Mutating an antibody Fv against a 2Fe-2S ferredoxin-type protein

The site on this target, a 2Fe-2S ferredoxin-type domain-containing protein from Alteromonadaceae, poses a mixed chemical problem. Nonpolar side chains and exposed backbone lie beside a C-terminal tail rich in lysine and arginine, so a binder faces greasy surface, hydrogen-bonding groups and positive charge at once. All structures and binding changes here are computed predictions, not experimental observations.

Target sequence: MSQQEGRVIAGGIEVVVDGHHKSILEAYEQAGFTPEFHCREGVCGACRTTLVKGEVEYTQSPLANIPKGQILSCCSKPKGTIEVAELPPFKRKIA

Starting antibody Fv: VH: QITLKESGPTLVKPTQTLTLTCTFSGFSLTTPGLGVSWIRQPPGKALEWLASINSADAKVYNPSLKSRLTVTKDTSKNQVVLTMTNMDPVDTATYYCAREDPTGLDYWGQGTLVTVSS VL: DIQMTQSPSSLSTSVGDRVTITCRASQDVETDVAWYQQKPGKAPKLLIYDASSLASGVASRFSGSGSGTDFTFTISSLQPEDVATYFCQQLYSPFLTFGQGTKLEIK

Predicted starting complex, target first:
């Protein structure tokens, strides 16, 4: 039985998304990235990011318009390993 | 007392894969904000960062070496493992593991010299 | 990729002298710069973090300053045990980079 972990890859960076995370956005925050968001609920679309490879599963039905090739990181999880075009800014210190 | 120690082969032939283990004590990679980084230094030359892994299992690789590197952790054993494929004589260096926190690389292992030669 | 350029590459001076080493980042790194001391045959030791903060247990003669792209490391009064190579490092990027090092010797 394989472990139920997802992964988000961008260039030389790899972020694990596991069962403790509600979304890709939460995994980013835990890993030290500062994703953009307004609502966290898939309503505003501020958490959109470009999906290069793979698929996501939505944790709730998004209300925001999602252009082709994009995903809402705030309400989705990867199905296995996915690749995105870029990650949010990285900060080692949390203000 | 925080300590880290590198272990693995000291002699590797060209094209072989190097596997190094960092065993540490005095901290856990379950603690938020902590990570382990791998750095190498060819004799008489500058430090070169290779890869990092943090408590959230985020992995970051030096872009110039990314295709050759894999870093993993085993938090129950207090270990981090670096794998570097297709070794070449230019990869001869002292390899360090170090603890990373928000201030920098605050604790280092003693380093292990890895020689790549026929 | 953020490059860190140290100056000078080497320095020879007398005990008691003030030593200044500079580091320039290829882009704005805010204050996310650390300085390390490496004695021959030993691992580096963290001296300064966040550009100007002294690491625990580090002598007060060591200091750092700067923000953005220009950073300075100073030893206020050189001691014999300070013979070493000094490295700057940026931690602004997830991809860490070091300066090439400054070898400090005593005349």
């Amino acid at each position: 039985m394989s472990q139920q972990e997802g992964r988000v890859i961008a260039g030389g960076i790899e972020v694990v998304v596991d069962g403790h995370h509600k979304s890709i956005l939460e995994a980013y925050e835990q890993a030290g990235f500062t994703p953009e968001f307004h609502c966290r609920e898939g309503v505003c679309g501020a958490c959109r990011t470009t999906l290069v490879k793979g698929e996501v599963e939505y944790t709730q039905s998004p209300l925001a318009n999602i252009p082709k090739g994009q995903i809402l990181s705030c309400c989705s999880k990867p199905k296995g390993t996915i690749e995105v075009a870029e990650l949010p800014p990285f900060k080692r210190k949390i203000a | 007392q925080i300590t880290l120690k590198e272990s693995g082969p000291t002699l590797v032939k060209p094209t072989q894969t190097l596997t190094l283990t960092c065993t540490f004590s005095g901290f856990s990679l379950t603690t938020p904000g902590l990570g382990v980084s791998w750095i190498r230094q060819p004799p008489g030359k500058a430090l070169e960062w290779l890869a990092s892994i943090n408590s959230a299992d985020a992995k970051v690789y030096n872009p110039s070496l990314k295709s050759r590197l894999t870093v993993t952790k085993d938090t129950s054993k207090n270990q981090v493992v670096l794998t570097m494929t297709n070794m070449d004589p230019v990869d001869t260096a002292t390899y360090y593991c170090a603890r990373e926190d928000p201030t920098g690389l605050d604790y280092w292992g003693q380093g292990t010299l890895v020689t790549v030669s026929s | 990729d953020i490059q860190m350029t140290q100056s000078p590459s080497s320095l020879s001076t007398s005990v008691g002298d003030r030593v200044t080493i500079t580091c320039r980042a290829s882009q704005d790194v805010e204050t996310d710069v650390a300085w390390y001391q490496q004695k021959p045959g030993k691992a580096p030791k963290l001296l300064i973090y966040d550009a100007s903060s002294l690491a625990s247990g580090v002598a007060s003669r060591f200091s750092g300053s700067g923000s953005g792209t220009d950073f300075t490391f100073t030893i206020s009064s050189l001691q014999p045990e300070d013979v070493a190579t000094y490295f700057c490092q940026q931690l602004y990027s997830p991809f860490l980079t070091f300066g090439q090092g400054t070898k400090l010797e005593i005349k």

Numbering runs sequentially along each chain and follows no antibody scheme. Each step mutates the incumbent, meaning the best design so far.

Step 1 is heavy-chain A56L, in CDR-H2, where the alanine rests against the target's helical Q30 and A31. The variant is predicted to be strongly affinity-lowering and is dropped. It yields no reliable bound structure, so there are no contacts to explain the loss.

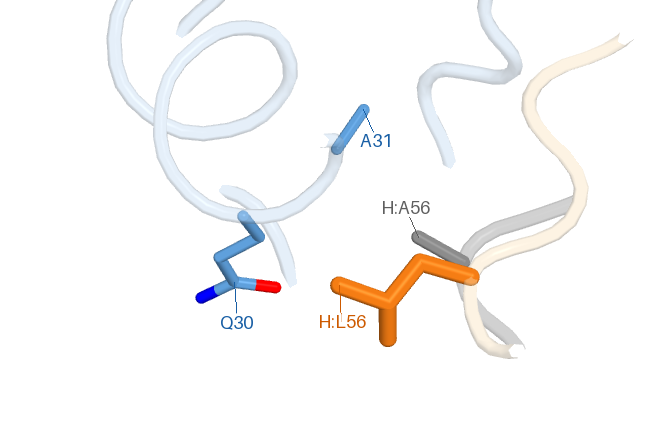
Heavy-chain A56L, with the old side chain in gray, the new one in orange, and target Q30 and A31 in blue. The close-ups each come from a single predicted structure, whose polar contacts are dashed; a bond that most other predictions lack is treated as absent in the text.

Step 2 is light-chain S93R, in CDR-L3, where the serine's backbone hydrogen-bonds to target R92. The mutation makes predicted binding weaker, and the incumbent stands. The hydrogen bond survives, and heavy-chain P102 and light-chain Y49 gain contact with target I94. These contacts do not explain the loss, though added positive charge near the basic tail may be unfavorable.

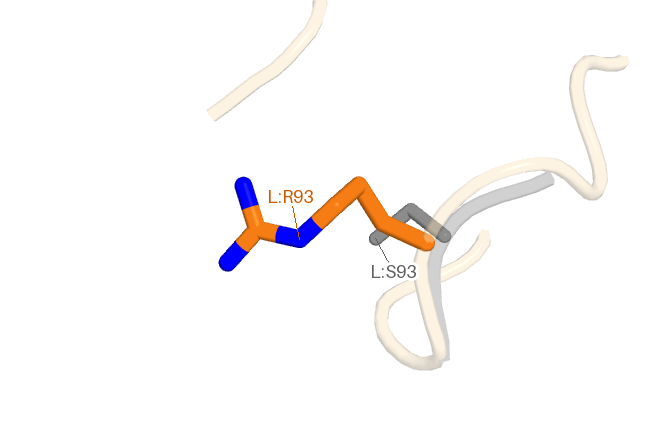
Light-chain S93R, with no target residue near enough to draw.

Step 3 is heavy-chain Y61A, at a CDR-H2 tyrosine that pairs backbone to backbone with target G12. Set against the incumbent, the variant is a weaker binder in the prediction and is discarded. Alanine keeps the hydrogen bond, so the cost may lie in losing a long side chain that helps support the loop.

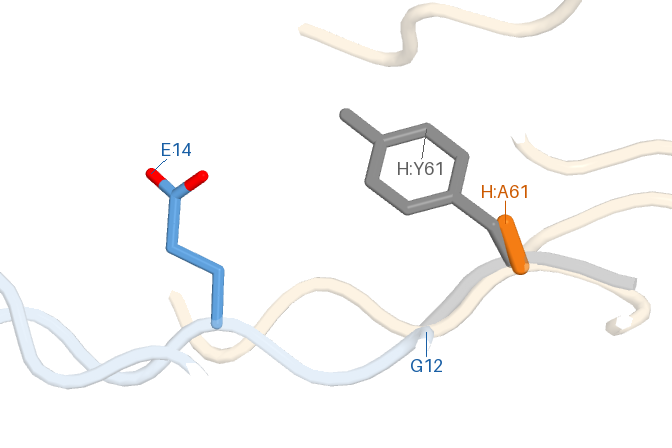
Heavy-chain Y61A beside target G12 and E14.

Step 4 is light-chain Y92E, at a CDR-L3 tyrosine that only grazes target F90 and R92. Introducing it leaves computed affinity about the same, and the tyrosine stays. Glutamate is just as peripheral and forms no salt bridge, which suggests that merely placing an acid near the tail achieves little.

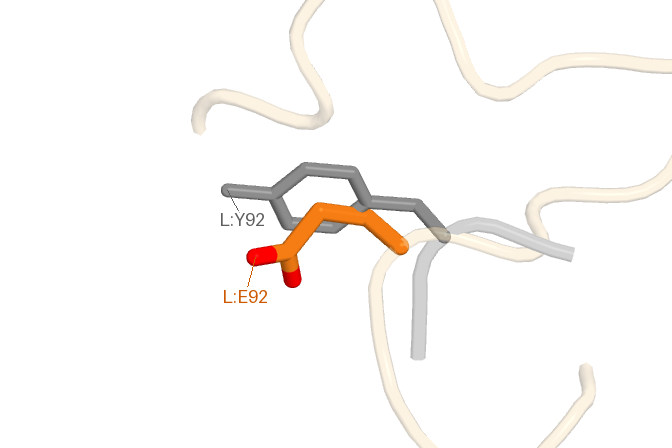
Light-chain Y92E, with no target residue in drawing range.

Step 5 is light-chain F95N, in CDR-L3, where the ring lies against target G12 and I13. The variant is modelled as sharply affinity-lowering and is rejected. Asparagine hardly reaches I13, and a new salt bridge from light-chain D32 to target K93 does not compensate. A small polar amide probably cannot replace the ring's nonpolar cover.

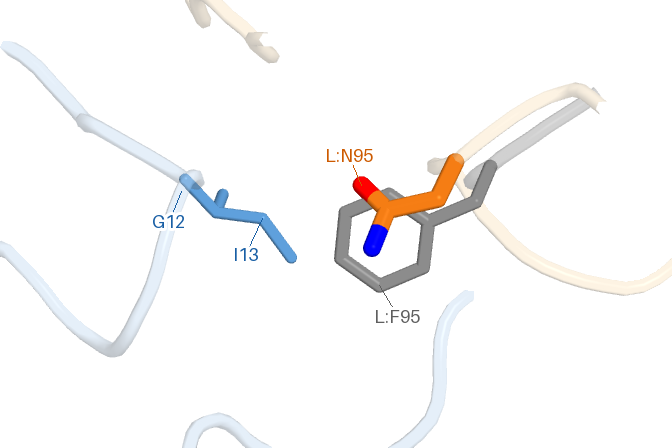
Light-chain F95N beside target G12 and I13.

Step 6 is light-chain L91Q. This CDR-L3 leucine lies against target R92 and hydrogen-bonds to it through the backbone. The mutation weakens predicted binding, so leucine stays. Glutamate keeps only a marginal contact, and the hydrogen bonds to R92 from both this position and light-chain S93 disappear. Leucine likely helps seat the arginine where the backbone can reach it.

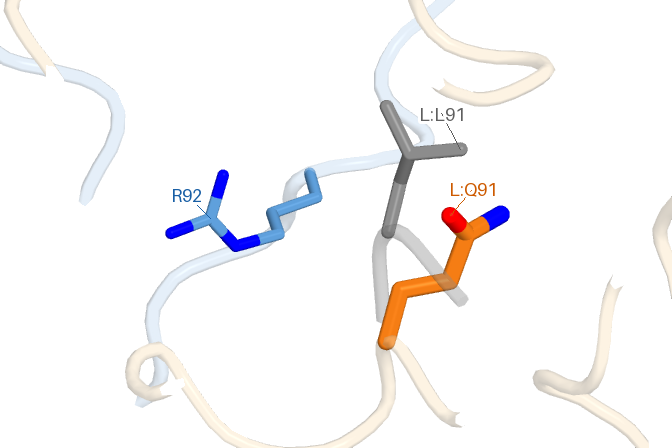
Light-chain L91Q beside target R92.

Step 7 is heavy-chain Y61K, again replacing the tyrosine whose backbone pairs with target G12. Compared with the incumbent, the variant is predicted to be a roughly equivalent binder and is not adopted. The backbone bond persists. Since lysine serves where alanine falls short, side-chain length may matter more here than aromaticity.

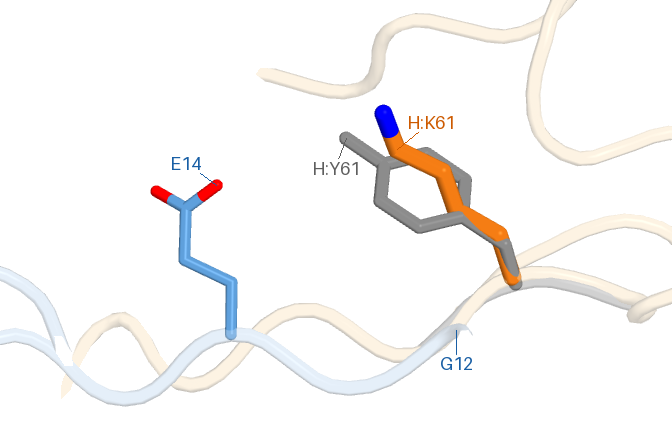
Heavy-chain Y61K beside target G12 and E14.

Step 8 is heavy-chain L105F, at a CDR-H3 leucine with no lasting contact to the target. Introducing it decreases computed affinity, and the incumbent stands. Phenylalanine makes no lasting contact either, so the interface offers no explanation. The larger ring might disturb the antibody's own packing.

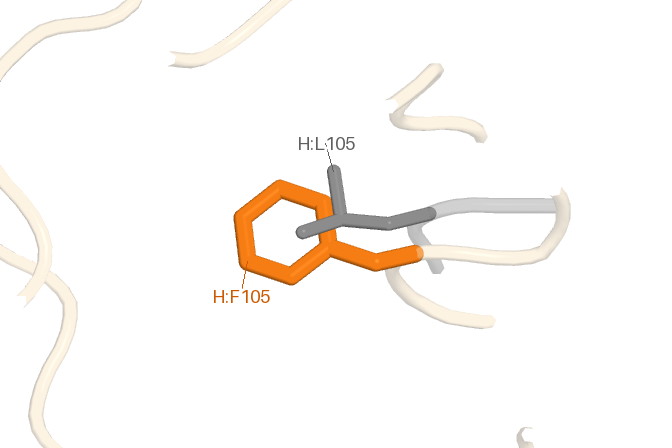
Heavy-chain L105F, with no target residue close enough to show.

Step 9 is heavy-chain A58M, at a CDR-H2 alanine that just brushes target E14 and A31. The variant is predicted to be affinity-enhancing and becomes the incumbent. Methionine reaches target I13, A31, F33 and F90, although heavy-chain K59 loses its packing against target E14. The long, flexible side chain appears to fill a nonpolar patch that alanine leaves open.

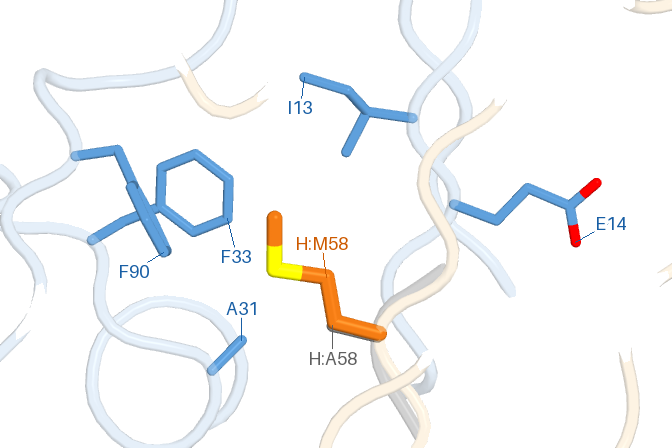
Heavy-chain A58M among target I13, E14, A31, F33 and F90.

Step 10 is heavy-chain P102G, in CDR-H3, where the proline now lies along target R92, K93 and I94. The mutation makes predicted binding essentially no different and is set aside. Glycine only skims R92 and K93, while heavy-chain E100 gains packing against target R92, and light-chain D32 and D50 form salt bridges with target K93. The lost and gained contacts plausibly cancel.

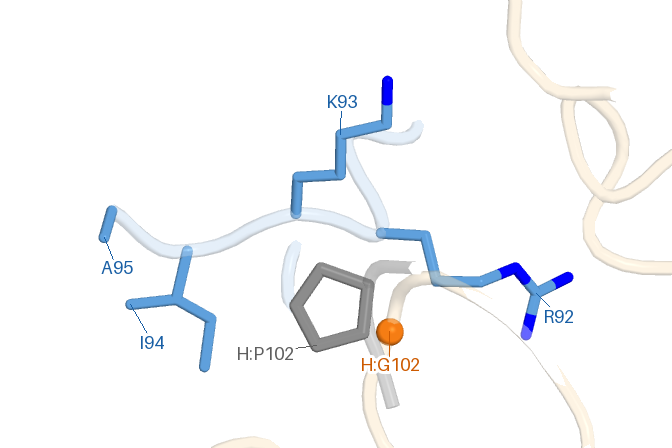
Heavy-chain P102G beside target R92, K93, I94 and A95.

Step 11 is light-chain D32E, at a CDR-L1 aspartate that forms a salt bridge with target K91. Set against the incumbent, the variant is a comparable binder in the model, and aspartate stays. Glutamate loses steady contact with the target, while heavy-chain K59 regains its packing against target E14. Either these changes offset each other or the bridge contributes little.

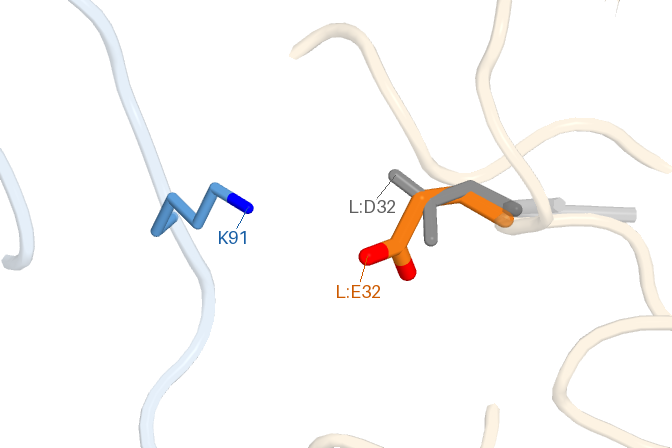
Light-chain D32E beside target K91.

Step 12 is light-chain S93D, at the serine whose backbone bonds to target R92. Introducing it leaves expected affinity about unchanged, and it is not kept. The bond holds, light-chain P94 gains contact with target F33, and heavy-chain V60 loses its packing against target I13. Serine, arginine and aspartate all preserve the bond, and only arginine is penalized, consistent with charge repulsion.

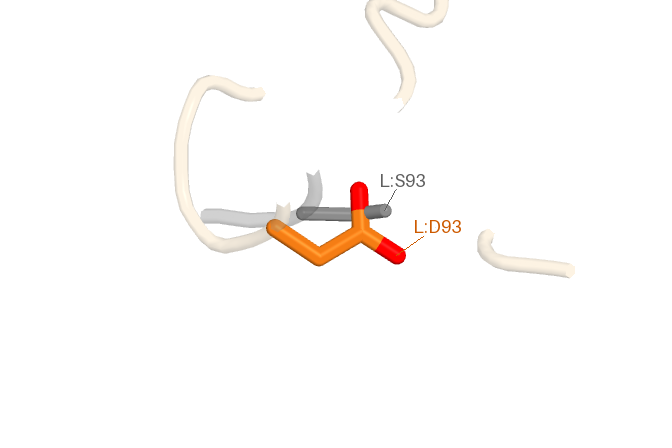
Light-chain S93D, with no target residue near enough to draw.

Step 13 is heavy-chain V60N, at a CDR-H2 valine that sits against target I13. The variant is computed to be affinity-lowering and is dropped. Asparagine makes only glancing contact with target G12 and I13. As at light-chain position 95, an amide seems a poor partner for this nonpolar surface.

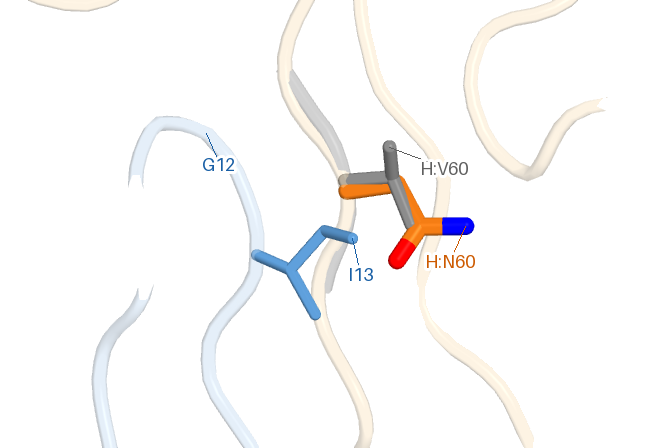
Heavy-chain V60N beside target G12 and I13.

Step 14 is heavy-chain A56L, now on the incumbent carrying heavy-chain M58, with the alanine still against target Q30 and A31. The mutation makes predicted binding stronger, and this variant becomes the incumbent. Leucine contacts the same two residues, and heavy-chain K59 again lies against target E14. Meanwhile heavy-chain N54 loses its hydrogen bond to target A31, and heavy-chain M58 loses its packing against target A31 and F90.

The methionine is the only difference from step 1, where this mutation gives a large predicted loss. It may anchor the loop well enough for the leucine to settle against the helix.

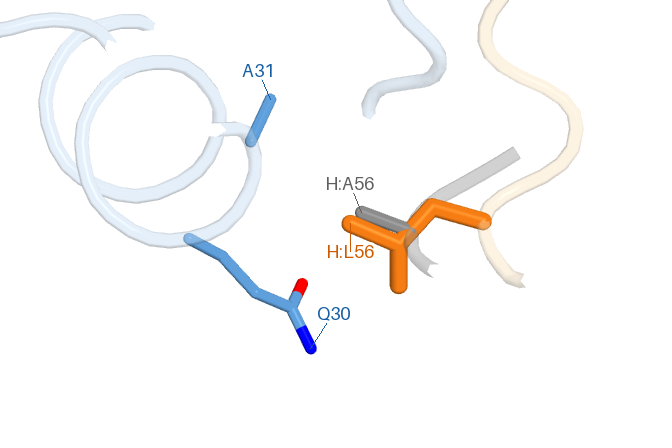
Heavy-chain A56L beside target Q30 and A31.

Step 15 is heavy-chain P102G, now alongside heavy-chain L56 and M58. Here the proline contacts target K93, I94 and A95. Set against the incumbent, the variant is a stronger binder in the prediction and replaces it. Glycine itself scarcely touches the tail, but other residues engage: heavy-chain D101 pairs backbone to backbone with target A95, heavy-chain L34 contacts that same alanine, and heavy-chain T103 meets target I94.

Removing the rigid ring may let CDR-H3 lie closer along the end of the tail. The neutral result in step 10 suggests that this benefit depends on heavy-chain L56.

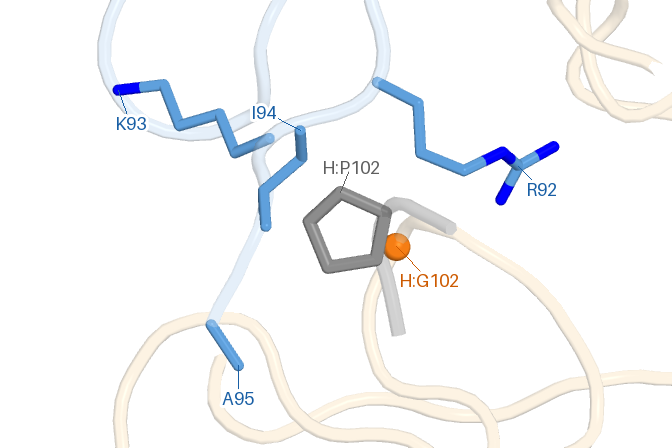
Heavy-chain P102G with target R92, K93, I94 and A95.

Step 16 is heavy-chain L56S, replacing the leucine against target Q30 and A31. Introducing it decreases modelled affinity, so leucine stays. Serine only brushes target V16 and Q30. Heavy-chain D57 gains contact with target V16, and heavy-chain M58 recovers target A31 and F90, but these apparently do not make up for the lost nonpolar contact with the helix.

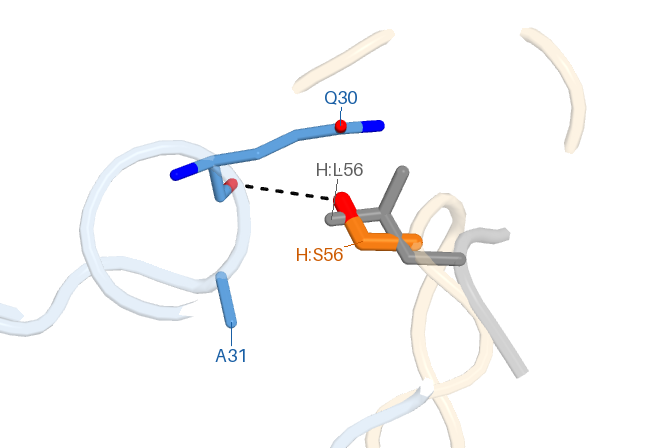
Heavy-chain L56S beside target Q30 and A31.

Step 17 is light-chain P94F, at a CDR-L3 proline resting against target I13 and F90. The variant is predicted to be strongly affinity-lowering and is rejected. Phenylalanine keeps both contacts, adds target F33 and makes a backbone hydrogen bond to target R92. Heavy-chain D57 and M58 and light-chain D32 also gain contacts. However, heavy-chain L34, D101 and T103 all lose their hold on target I94 and A95. The added bulk, or the loss of proline's constraint, may shift the fit at the expense of the tail's end.

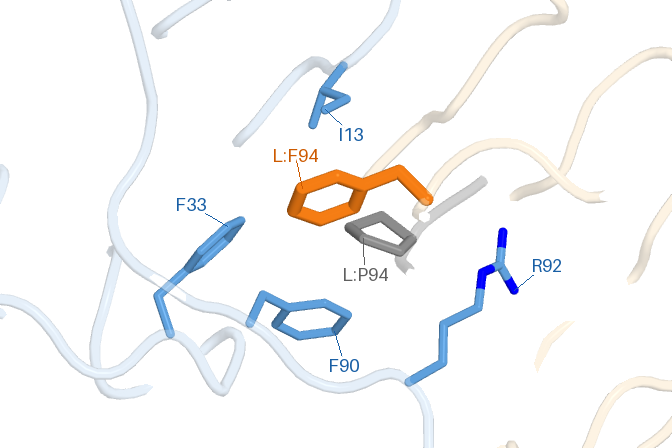
Light-chain P94F among target I13, F33, F90 and R92.

The best design overall is the incumbent from step 15, heavy-chain A56L+A58M+P102G, with the light chain unchanged. It is predicted to bind far better than the starting Fv, and its interface is modelled with confidence.

Final design: VH: QITLKESGPTLVKPTQTLTLTCTFSGFSLTTPGLGVSWIRQPPGKALEWLASINSLDMKVYNPSLKSRLTVTKDTSKNQVVLTMTNMDPVDTATYYCAREDGTGLDYWGQGTLVTVSS VL: DIQMTQSPSSLSTSVGDRVTITCRASQDVETDVAWYQQKPGKAPKLLIYDASSLASGVASRFSGSGSGTDFTFTISSLQPEDVATYFCQQLYSPFLTFGQGTKLEIK

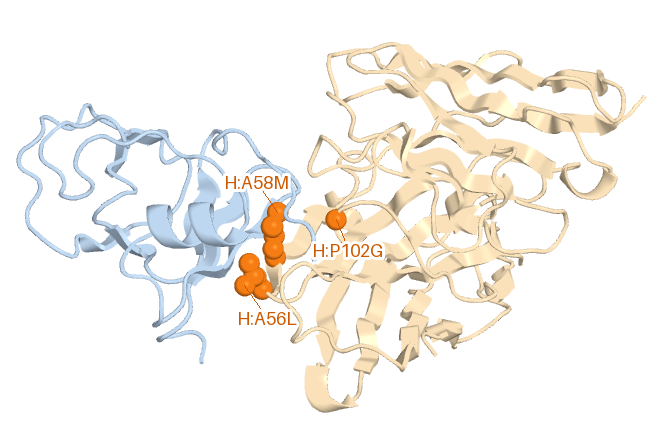
The whole final complex, with the target in pale blue, the binder in pale orange, and side chains that differ from the start as orange spheres.

On the target's nonpolar surface, the predictions favor hydrophobic side chains that fit: heavy-chain M58 against target F33, heavy-chain L56 against target Q30 and A31, and light-chain P94 and F95 over target I13. They also prefer valine to asparagine at heavy-chain position 60. Heavy-chain K59 and Y61 pair with the backbone of target E14 and G12, and heavy-chain position 61 appears to need a long side chain, whether tyrosine or lysine.

Along the basic tail, they favor light-chain L91 against target R92, and glycine at heavy-chain position 102, with its neighbors holding target I94 and A95. The modelled salt bridges join heavy-chain E100 to target R92, light-chain E30 and D32 to target K91 and, away from the tail, heavy-chain D57 to target R7. Extra acids at light-chain positions 92 and 93 bring no clear predicted gain.

The predictions disfavor polar replacements at the nonpolar contacts, arginine at light-chain position 93, and phenylalanine at light-chain position 94 or heavy-chain position 105. They also favor keeping the heavy-chain mutations together, since L56 helps only once M58 is present, and G102 helps only once L56 has joined it.